The target is a DUF3553 domain-containing protein from a Deltaproteobacteria bacterium, or possibly one domain of it. Its site combines hydrophobic strand residues with a short helical turn and loops rich in aspartate.

Target sequence: MLDRSLGGIRCLTVRRIAHHGGYLPGKLGGTIRYTTENLGRTLVRVDFDSGESLMVLPDDVILDADPEHNVGDGA

Starting antibody Fv: VH: QVQLVQSGAEVKKPGSSVKVSCKASGGTFTDYRYHWVRQAPGQGLEWIGRIVPEDGKTNYNQKFKGRATITADKSTSTAYMELSSLRSEDTAVYYCARGKYSTPGWLHYWGQGTLVTVSS VL: QIQLTQSPSSLSASVGDRVTITCSASSSVRLMYWYQQKPGKAPKAWIYYTPLLESGVPSRFSGSGSGTDYTLTISSLQPEDFATYYCQQYSSGLYTFGGGTKVEIK

Predicted structure:
């Protein structure tokens, strides 16, 4: 059951994310394709700018931010 | 575990100021943004403003610019909101709320609220 | 600044009913957030990032929408769901709440 409400929203990794093929760095950009639920957990499909397409947890990414999440840059 | 504990109820006269405190526990204080939201009796929620404790930057609802001042004290993990030139229409419950930098837009945790009554 | 208009402002419904609450933005927004509030209590974070449920929120709740039109749906209303629901957005560093929708027992 796929939910596409977030389709096209840009995101950034919060930290380095481990996956079977290695690691994604922190602050890596991506585009959300859909969300789904698996056993009560929400999973997010992201097409990362590095070329990887992975399922991540909502807490692994920061969604399309306003100036609020540019902490420390004076925005 | 996560708690936002606000200072007690206040009764104020028109023209005075009030300063409400919000003591945070749980998590790293500077990972969060602290918001102030008020609710007049029988009315909806109204956003006042927000502070980023790490650098002290604030954003305010235009309605409150010039009257509201939001601050944070990292050493005590406490956020503050001061509202000046009080009027009877400022009577409301004032809530603090916080959301983590990594989940922008979301006021995840809320304090218990502080009733401020402004009467002549 | 962006205004959020909730519809209806109040409704009466029976246990088991399907309930839909609408939140309309004055211009396009990317994400919507929802809060549940019961009388005398602080709001509770309920739905975030448009469709994501906060931990502990029953699966009968759903959020959806994009652009200017967003909804909160309760598929089968339960006694504990009688509350006021608020939508909220943020854009350009500013936060806005809708006026609320009070859901009452019929």
């Amino acid at each position: 059951m796929l939910d596409r409400s977030l389709g096209g929203i840009r995101c950034l990794t919060v930290r380095r994310i481990a996956h079977h093929g290695g690691y994604l760095p922190g602050k890596l950009g991506g585009t959300i394709r859909y969300t789904t639920e698996n056993l009560g957990r929400t999973l997010v499909r992201v097409d990362f700018d590095s070329g990887e397409s992975l399922m991540v947890l909502p807490d692994d990414v920061i969604l399309d931010a306003d100036p609020e999440h540019n902490v420390g840059d004076g925005a | 575990q996560v708690q936002l504990v606000q200072s007690g109820a206040e009764v104020k006269k028109p023209g005075s100021s009030v300063k409400v405190s919000c003591k945070a526990s749980g998590g790293t204080f500077t990972d969060y943004r602290y918001h102030w939201v008020r609710q007049a009796p029988g009315q909806g929620l109204e956003w006042i403003g927000r502070i980023v404790p790490e650098d002290g930057k604030t954003n305010y609802n235009q309605k409150f610019k010039g009257r509201a001042t939001i601050t944070a004290d990292k050493s005590t993990s406490t956020a503050y909101m001061e509202l000046s030139s009080l009027r009877s229409e400022d009577t409301a419950v004032y809530y603090c709320a916080r959301g983590k930098y990594s989940t922008p837009g979301w006021l995840h945790y809320w304090g218990q609220g502080t009733l401020v009554t402004v009467s002549s | 600044q962006i205004q959020l208009t909730q519809s209806p402002s109040s409704l009466s419904a029976s246990v088991g009913d399907r309930v839909t609450i609408t939140c309309s933005a004055s211009s396009s927004v990317r994400l919507m957030y929802w809060y549940q509030q019961k009388p005398g209590k602080a709001p509770k974070a309920w739905i975030y990032y448009t469709p994501l449920l906060e931990s502990g929120v029953p699966s009968r709740f759903s959020g959806s929408g994009s652009g200017t039109d967003y909804t909160l749906t309760i598929s089968s209303l339960q006694p504990e769901d009688f509350a006021t629901y608020y939508c909220q957005q943020y854009s350009s560093g500013l936060y806005t709440f809708g006026g609320g929708t009070k859901v009452e027992i019929k």

Numbering is sequential along each chain; binder residues carry VH or VL, and all others belong to the target. Every structure and effect on binding described here comes from computation, not experiment.

Initially, VL Tyr49 lies against Leu63 and hydrogen-bonds to its backbone, VL Arg30 forms a salt bridge with Asp64, and CDR-H3 rests on Val14 and Ile62.

Step 1 makes VL p.Thr50Val in CDR-L2, which ranks far worse. The threonine only grazes Ser5 and Leu6, yet exchanging its hydroxyl for a methyl leaves no reliable model of the complex. These slight contacts do not explain the loss.

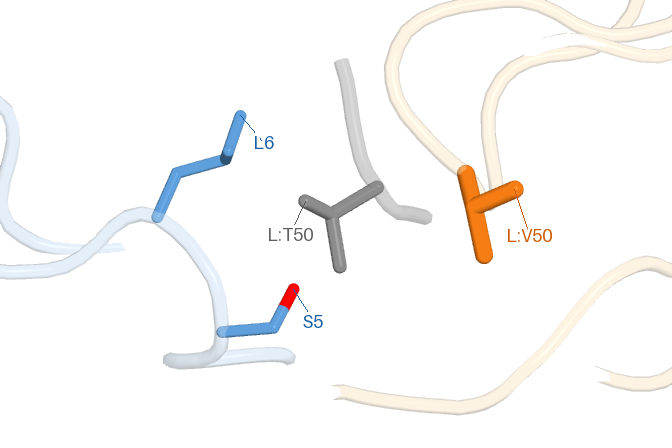
VL p.Thr50Val near Ser5 and Leu6, with the old side chain gray, the new one orange and target residues blue. These views use one predicted model apiece and draw its polar contacts as dashes; a bond that most other predictions lack is treated as absent in the text.

Step 2 combines VH p.Arg50Lys, p.Tyr101Arg, p.Ser102Thr and p.Pro104Asp, and predicted affinity falls sharply. VH Ser102 and VH Pro104 normally lean on Ile62, but the variant cannot be placed with confidence. New charges in CDR-H3 may suit this hydrophobic patch poorly.

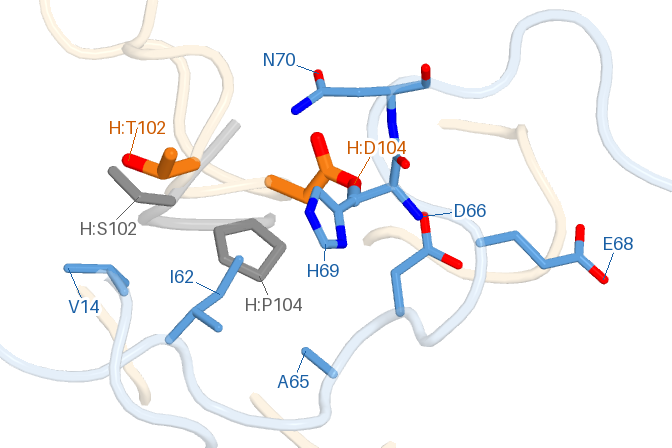
VH p.Pro104Asp and p.Ser102Thr with target residues including Val14 and Ile62.

Step 3, VH p.Gly105Asn in CDR-H3, is predicted to bind better and becomes the current lead. Glycine makes no lasting contact, whereas the asparagine amide hydrogen-bonds to the backbone and side chain of Asp64. The binder shifts: VH Arg33 and VH Val52 reach His69, VH Ser102 trades Ile62 for Asp59, and VL Arg30 loses some packing.

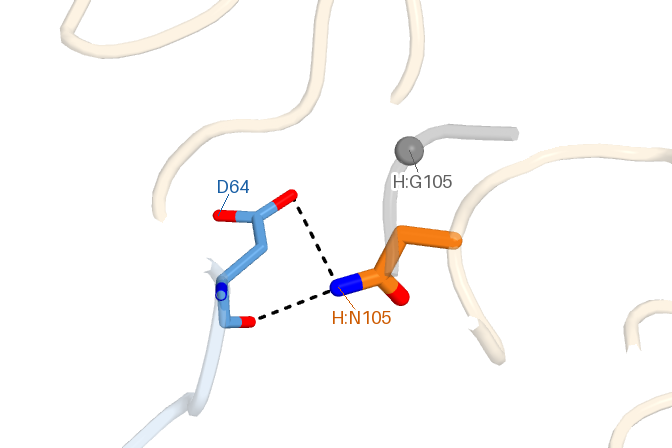
VH p.Gly105Asn beside Asp64.

In step 4, VH p.Tyr101Asn and p.Ser102Lys with VL p.Tyr49Met underperform badly in silico, giving no dependable binding geometry. The replacements remove aromatic rings from Val14 and Leu63, along with the hydroxyls that bond to Asp59 and the Leu63 backbone. Any of these losses could contribute.

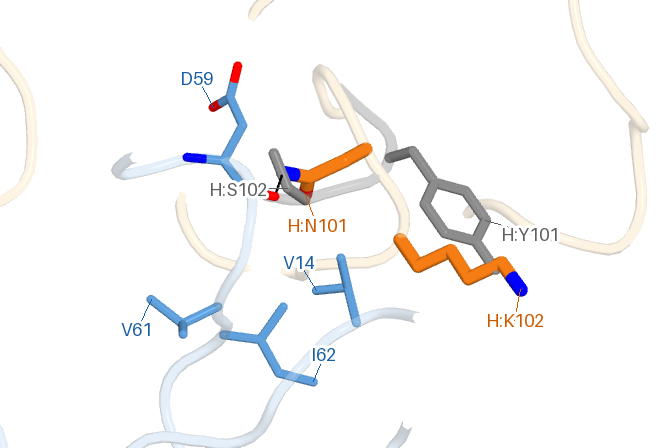
VH p.Tyr101Asn and p.Ser102Lys with Val14, Asp59, Val61 and Ile62.

Step 5, VH p.Asp55Asn in CDR-H2, leaves predicted affinity about unchanged and is not kept. Neither side chain steadily touches the target, which may be why removing the negative charge brings no benefit.

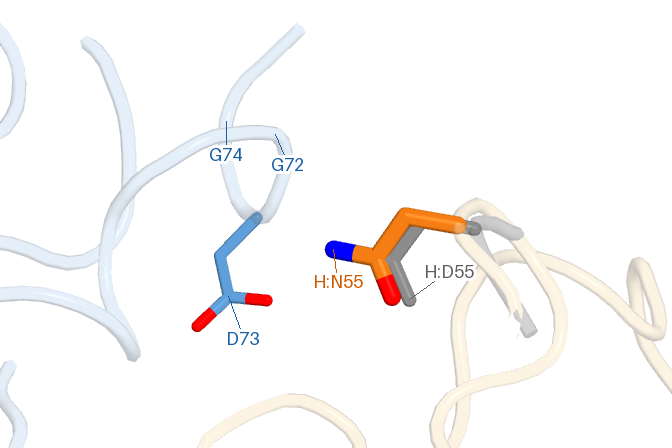
VH p.Asp55Asn with Gly72, Asp73 and Gly74.

Step 6 tries VH p.Asn105Leu, which is expected to hurt greatly. Leucine sits against Asp64 and Asp66 but cannot reproduce the amide's hydrogen bonds to Asp64. Since the side chains are similar in size, polar bonding appears to matter more here than filling space.

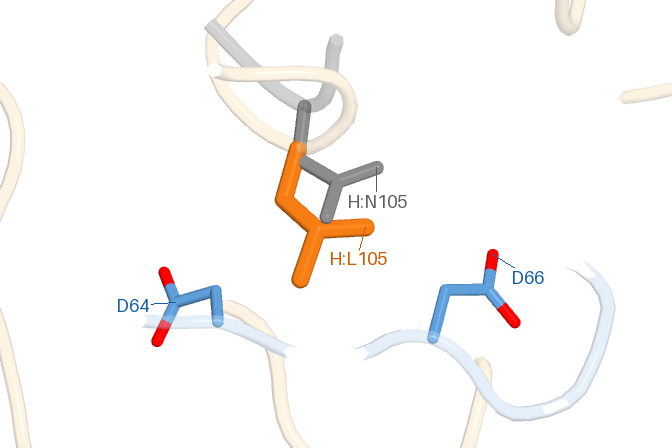
VH p.Asn105Leu beside Asp64 and Asp66.

With VL p.Tyr49Phe in CDR-L2, step 7 ranks far worse and yields no trustworthy complex. Phenylalanine retains the ring that covers Leu63 and lacks only the hydroxyl. This suggests that the hydrogen bond to the Leu63 backbone anchors the interface.

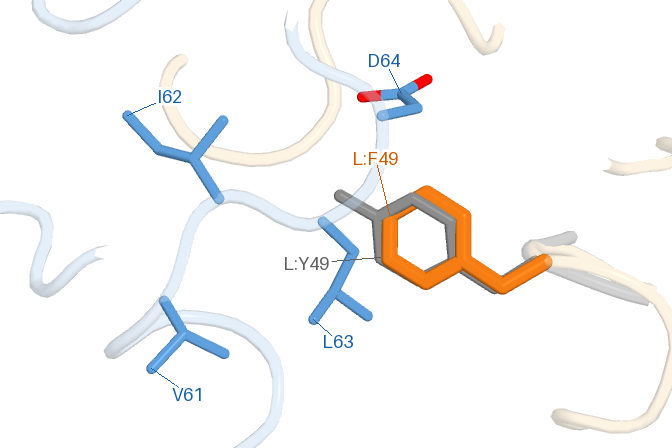
VL p.Tyr49Phe alongside Val61 through Asp64.

Step 8 joins VH p.Lys57Val, p.Asn59Arg and p.Ser102Phe to VL p.Tyr48Ile, and is predicted to bind far worse. Of the original residues, only VH Ser102 engages the target firmly, bonding to Asp59. A bulky ring may not fit there, but no reliable structure emerges to show this.

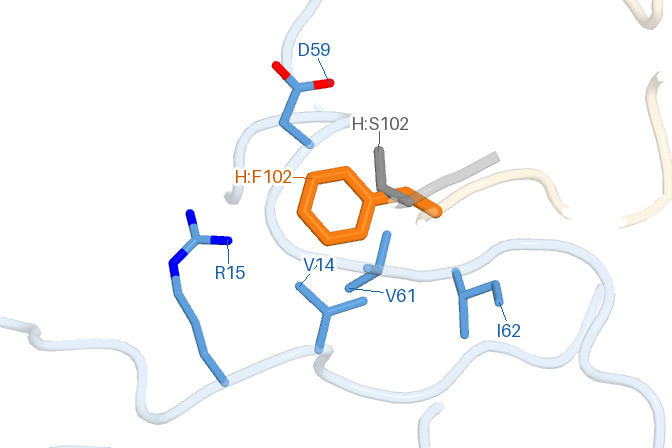
VH p.Ser102Phe with Val14, Arg15, Asp59, Val61 and Ile62.

Step 9 introduces VL p.Arg30Lys, p.Glu54Gln and p.Tyr90Lys, and ranks about level with the current lead, which stays. VL Lys30 loses the arginine's links to Leu63 and Asp64, while VL Lys90 exchanges the tyrosine's bond to Asp66 for one to the Asp64 backbone. VL Gln54 stays out of contact. Gains and losses may cancel.

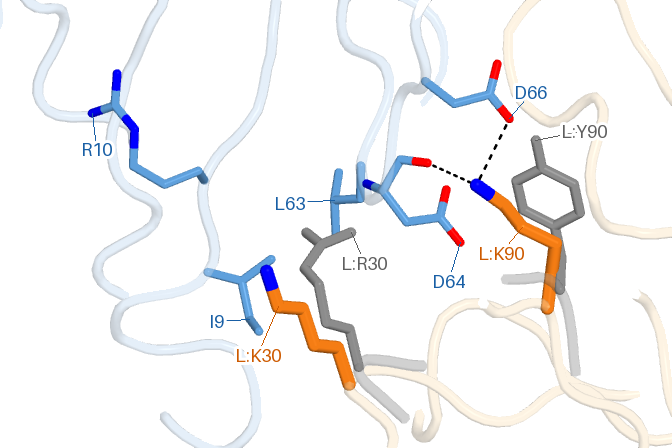
VL p.Tyr90Lys and p.Arg30Lys with Ile9, Arg10, Leu63, Asp64 and Asp66.

In step 10, VH p.Pro104Glu accompanies VL p.Arg30Lys and p.Pro51Lys; predicted affinity rises, and all three enter the current lead. In CDR-L2, VL Lys51 preserves the proline's contact with Leu6 and adds a salt bridge to Asp3 and a hydrogen bond to Thr35. Lysine's long hydrocarbon stem and charged tip plausibly suit this mixed surface, although its effect is not isolated. In the shifted complex, VL Lys30 pairs with Asp64, VH Glu104 brushes Ile62, and VH Ser102 releases Asp59.

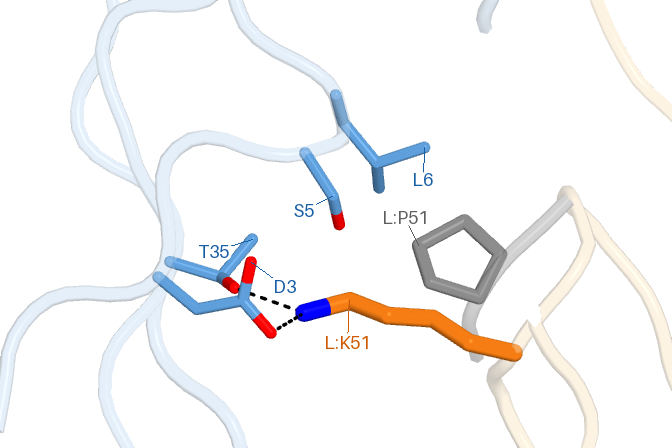
VL p.Pro51Lys among Asp3, Ser5, Leu6 and Thr35.

Step 11, VH p.Thr103Pro with VL p.Lys30Gln, p.Leu52Phe and p.Tyr90Lys, underperforms in silico. Neutral VL Gln30 gives up the Asp64 salt bridge, and Asp66 loses its hydrogen bond from VL Tyr90 and its salt bridge with VH Arg33. Added packing between VL Phe52 and Leu6 apparently cannot compensate.

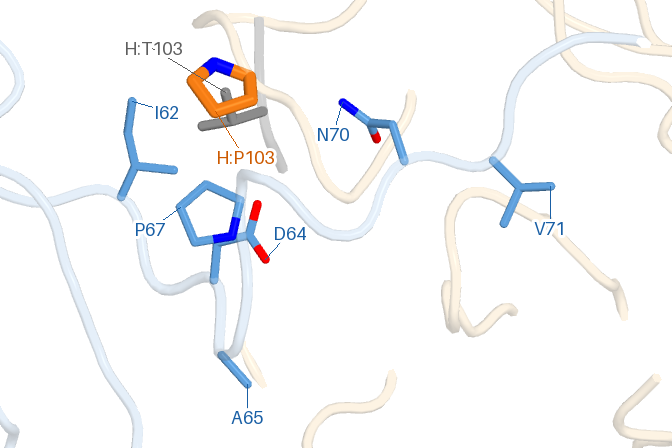
VH p.Thr103Pro with target residues including Ile62, Ala65 and Pro67.

Step 12 makes VH p.Arg33His and p.Asn105His with VL p.Lys51His and p.Tyr90Asp, and predicted affinity falls steeply. VH His105 still bonds to the target backbone, but VH His33 and VL Asp90 abandon Asp66, and VL His51 loses Asp3 and Thr35. Removing positive charges while adding a negative one probably works against this acidic site.

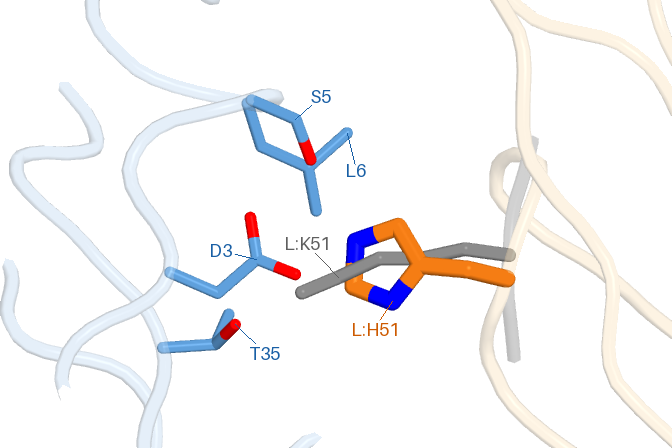
VL p.Lys51His among Asp3, Ser5, Leu6 and Thr35.

Step 13 combines VH p.Arg50Lys with VL p.Leu31Ile, p.Tyr49Phe and p.Leu52Phe, and ranks far worse, with no convincing placement. The replaced leucines normally cover Ile9, Leu63, Thr42 and Pro58. Disturbing them may matter, but step 7 suggests that losing the tyrosine hydroxyl is enough.

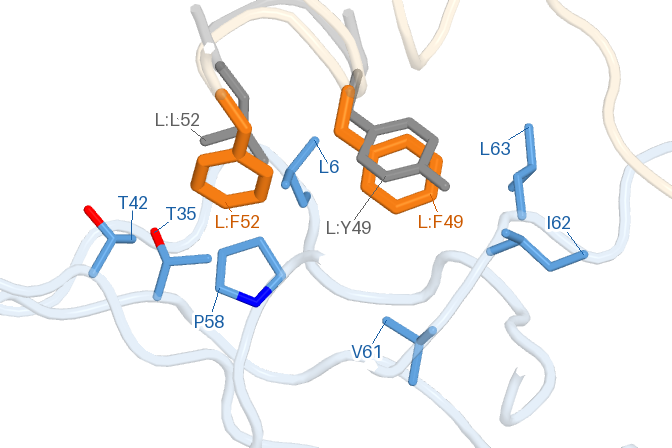
VL p.Tyr49Phe and p.Leu52Phe with target residues including Thr42, Pro58 and Leu63.

In step 14, VH p.Glu104Pro and p.Trp106Phe with VL p.Tyr90Arg are expected to hurt. In CDR-L3, VL Arg90 gains a salt bridge to Asp66 and a bond to the Asp64 backbone, while neither new VH residue holds the target. However, the binder shifts, breaking the VL Lys30 salt bridge and parting VH Tyr101 from Ile62, which may outweigh the gains.

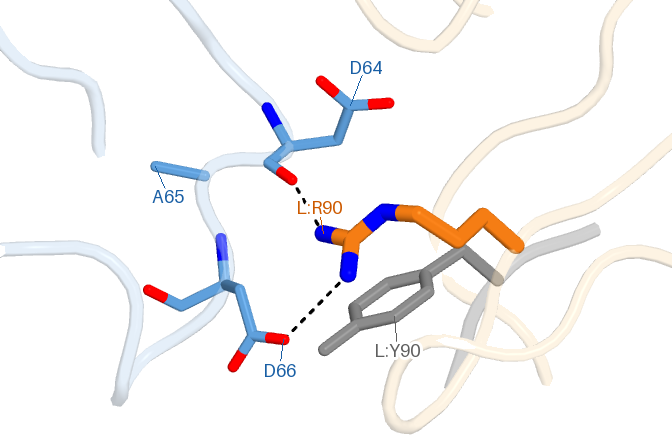
VL p.Tyr90Arg beside Asp64, Ala65 and Asp66.

Step 15 takes VH p.Thr103Arg and p.Glu104Pro with VL p.Tyr90Arg, and is predicted to bind worse. VH Arg103 pairs with Asp59 and VL Arg90 with Asp66, yet the binder moves and sheds the same contacts as in step 14. New salt bridges evidently need not bring a net gain.

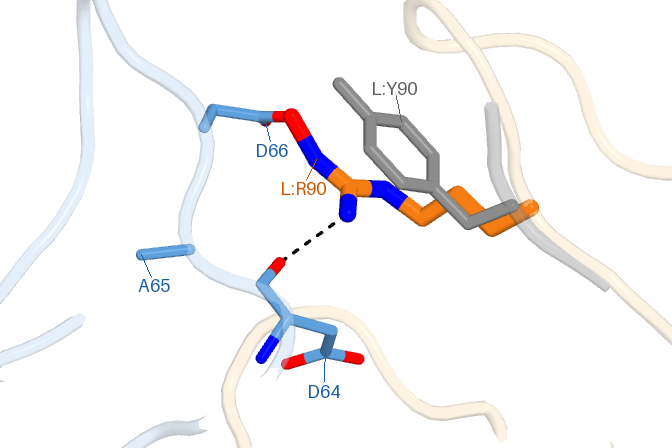
VL p.Tyr90Arg with Asp64 through Asp66.

Step 16, VH p.Arg33Leu and p.Arg50Tyr with VL p.Tyr49Phe and p.Tyr90Phe, underperforms severely in silico. No credible complex results, plausibly because the replacements strip away polar groups that hold Asp66 and the Leu63 backbone.

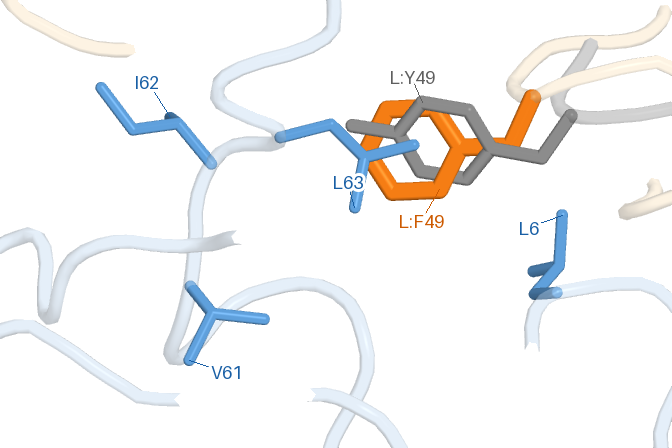
VL p.Tyr49Phe with Leu6, Val61, Ile62 and Leu63.

Step 17 brings together VH p.Tyr32Phe and p.Thr103Arg with VL p.Tyr90Arg and p.Tyr95Trp; it outperforms the current lead in silico and replaces it. Where threonine only skims the target, VH Arg103 lies along Leu12 and Ala65 through Glu68, bonding to the Asp66 backbone. VL Arg90 bridges Asp64 and Asp66, as its broad, charged guanidinium group allows. Framework VH Lys65 gains a salt bridge to Asp73, while neither new aromatic residue makes steady contact.

Both arginines also appear in step 15, but here VH Glu104 remains and the binder holds its position. Proline at that site may therefore underlie the losses in steps 14 and 15, though indirect help from the aromatic replacements cannot be excluded.

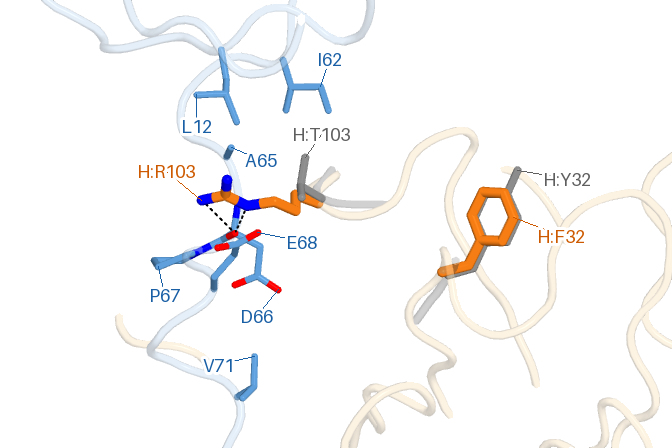
VH p.Thr103Arg and p.Tyr32Phe with target residues including Leu12 and Ala65 through Glu68.

Step 18 applies VH p.Arg33Phe and p.Asn105Trp with VL p.Tyr49Arg, and ranks far worse. The original residues bond to the backbone at Pro67, Asp64, Val61 and Leu63. The variant cannot be modelled reliably, probably because such different side chains fail to preserve that network.

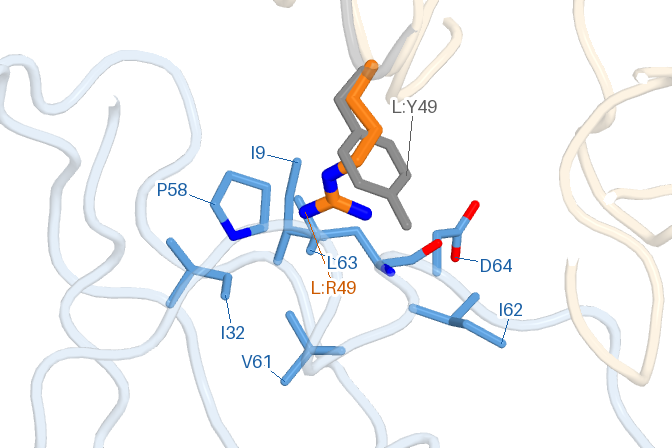
VL p.Tyr49Arg laid onto the earlier design's pose, with target residues including Val61 through Asp64.

The best design overall is that of step 17, which also carries the replacements from steps 3 and 10. It is predicted to bind far better than the start, with a confidently modelled interface.

Final design: VH: QVQLVQSGAEVKKPGSSVKVSCKASGGTFTDFRYHWVRQAPGQGLEWIGRIVPEDGKTNYNQKFKGRATITADKSTSTAYMELSSLRSEDTAVYYCARGKYSRENWLHYWGQGTLVTVSS VL: QIQLTQSPSSLSASVGDRVTITCSASSSVKLMYWYQQKPGKAPKAWIYYTKLLESGVPSRFSGSGSGTDYTLTISSLQPEDFATYYCQQRSSGLWTFGGGTKVEIK

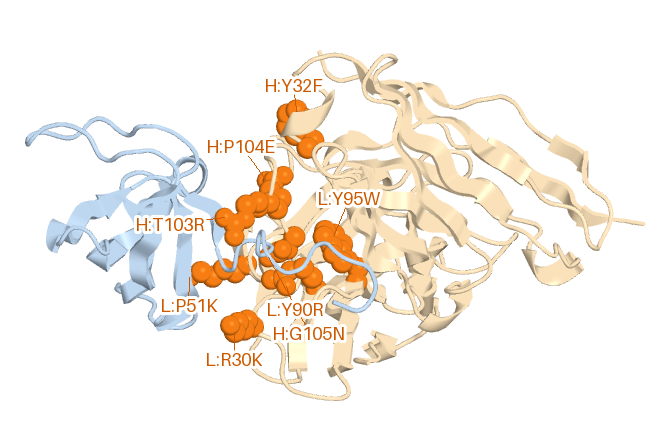
The whole final complex, with the target pale blue, the binder pale orange and side chains that differ from the start as orange spheres.

The predictions favor a binder that hydrogen-bonds to the target backbone from Val61 to Pro67. The clearest evidence, from single replacements, supports tyrosine at VL 49 and asparagine at VH 105, as well as keeping VL Thr50. Evidence from combined replacements favors positive side chains facing the aspartates: VH Arg33 and VL Arg90 at Asp66, VL Lys30 and VL Arg90 at Asp64, and VL Lys51 at Asp3, with VH Arg103 stretched along the loop. VH Tyr101, VL Leu31 and VL Leu52 supply hydrophobic packing.

The predictions disfavor removing the VL Tyr49 hydroxyl, placing a hydrophobic residue at VH 105, stripping the basic partners from the aspartates and, less certainly, restoring proline at VH 104. An added salt bridge is most likely to help when the existing ones survive.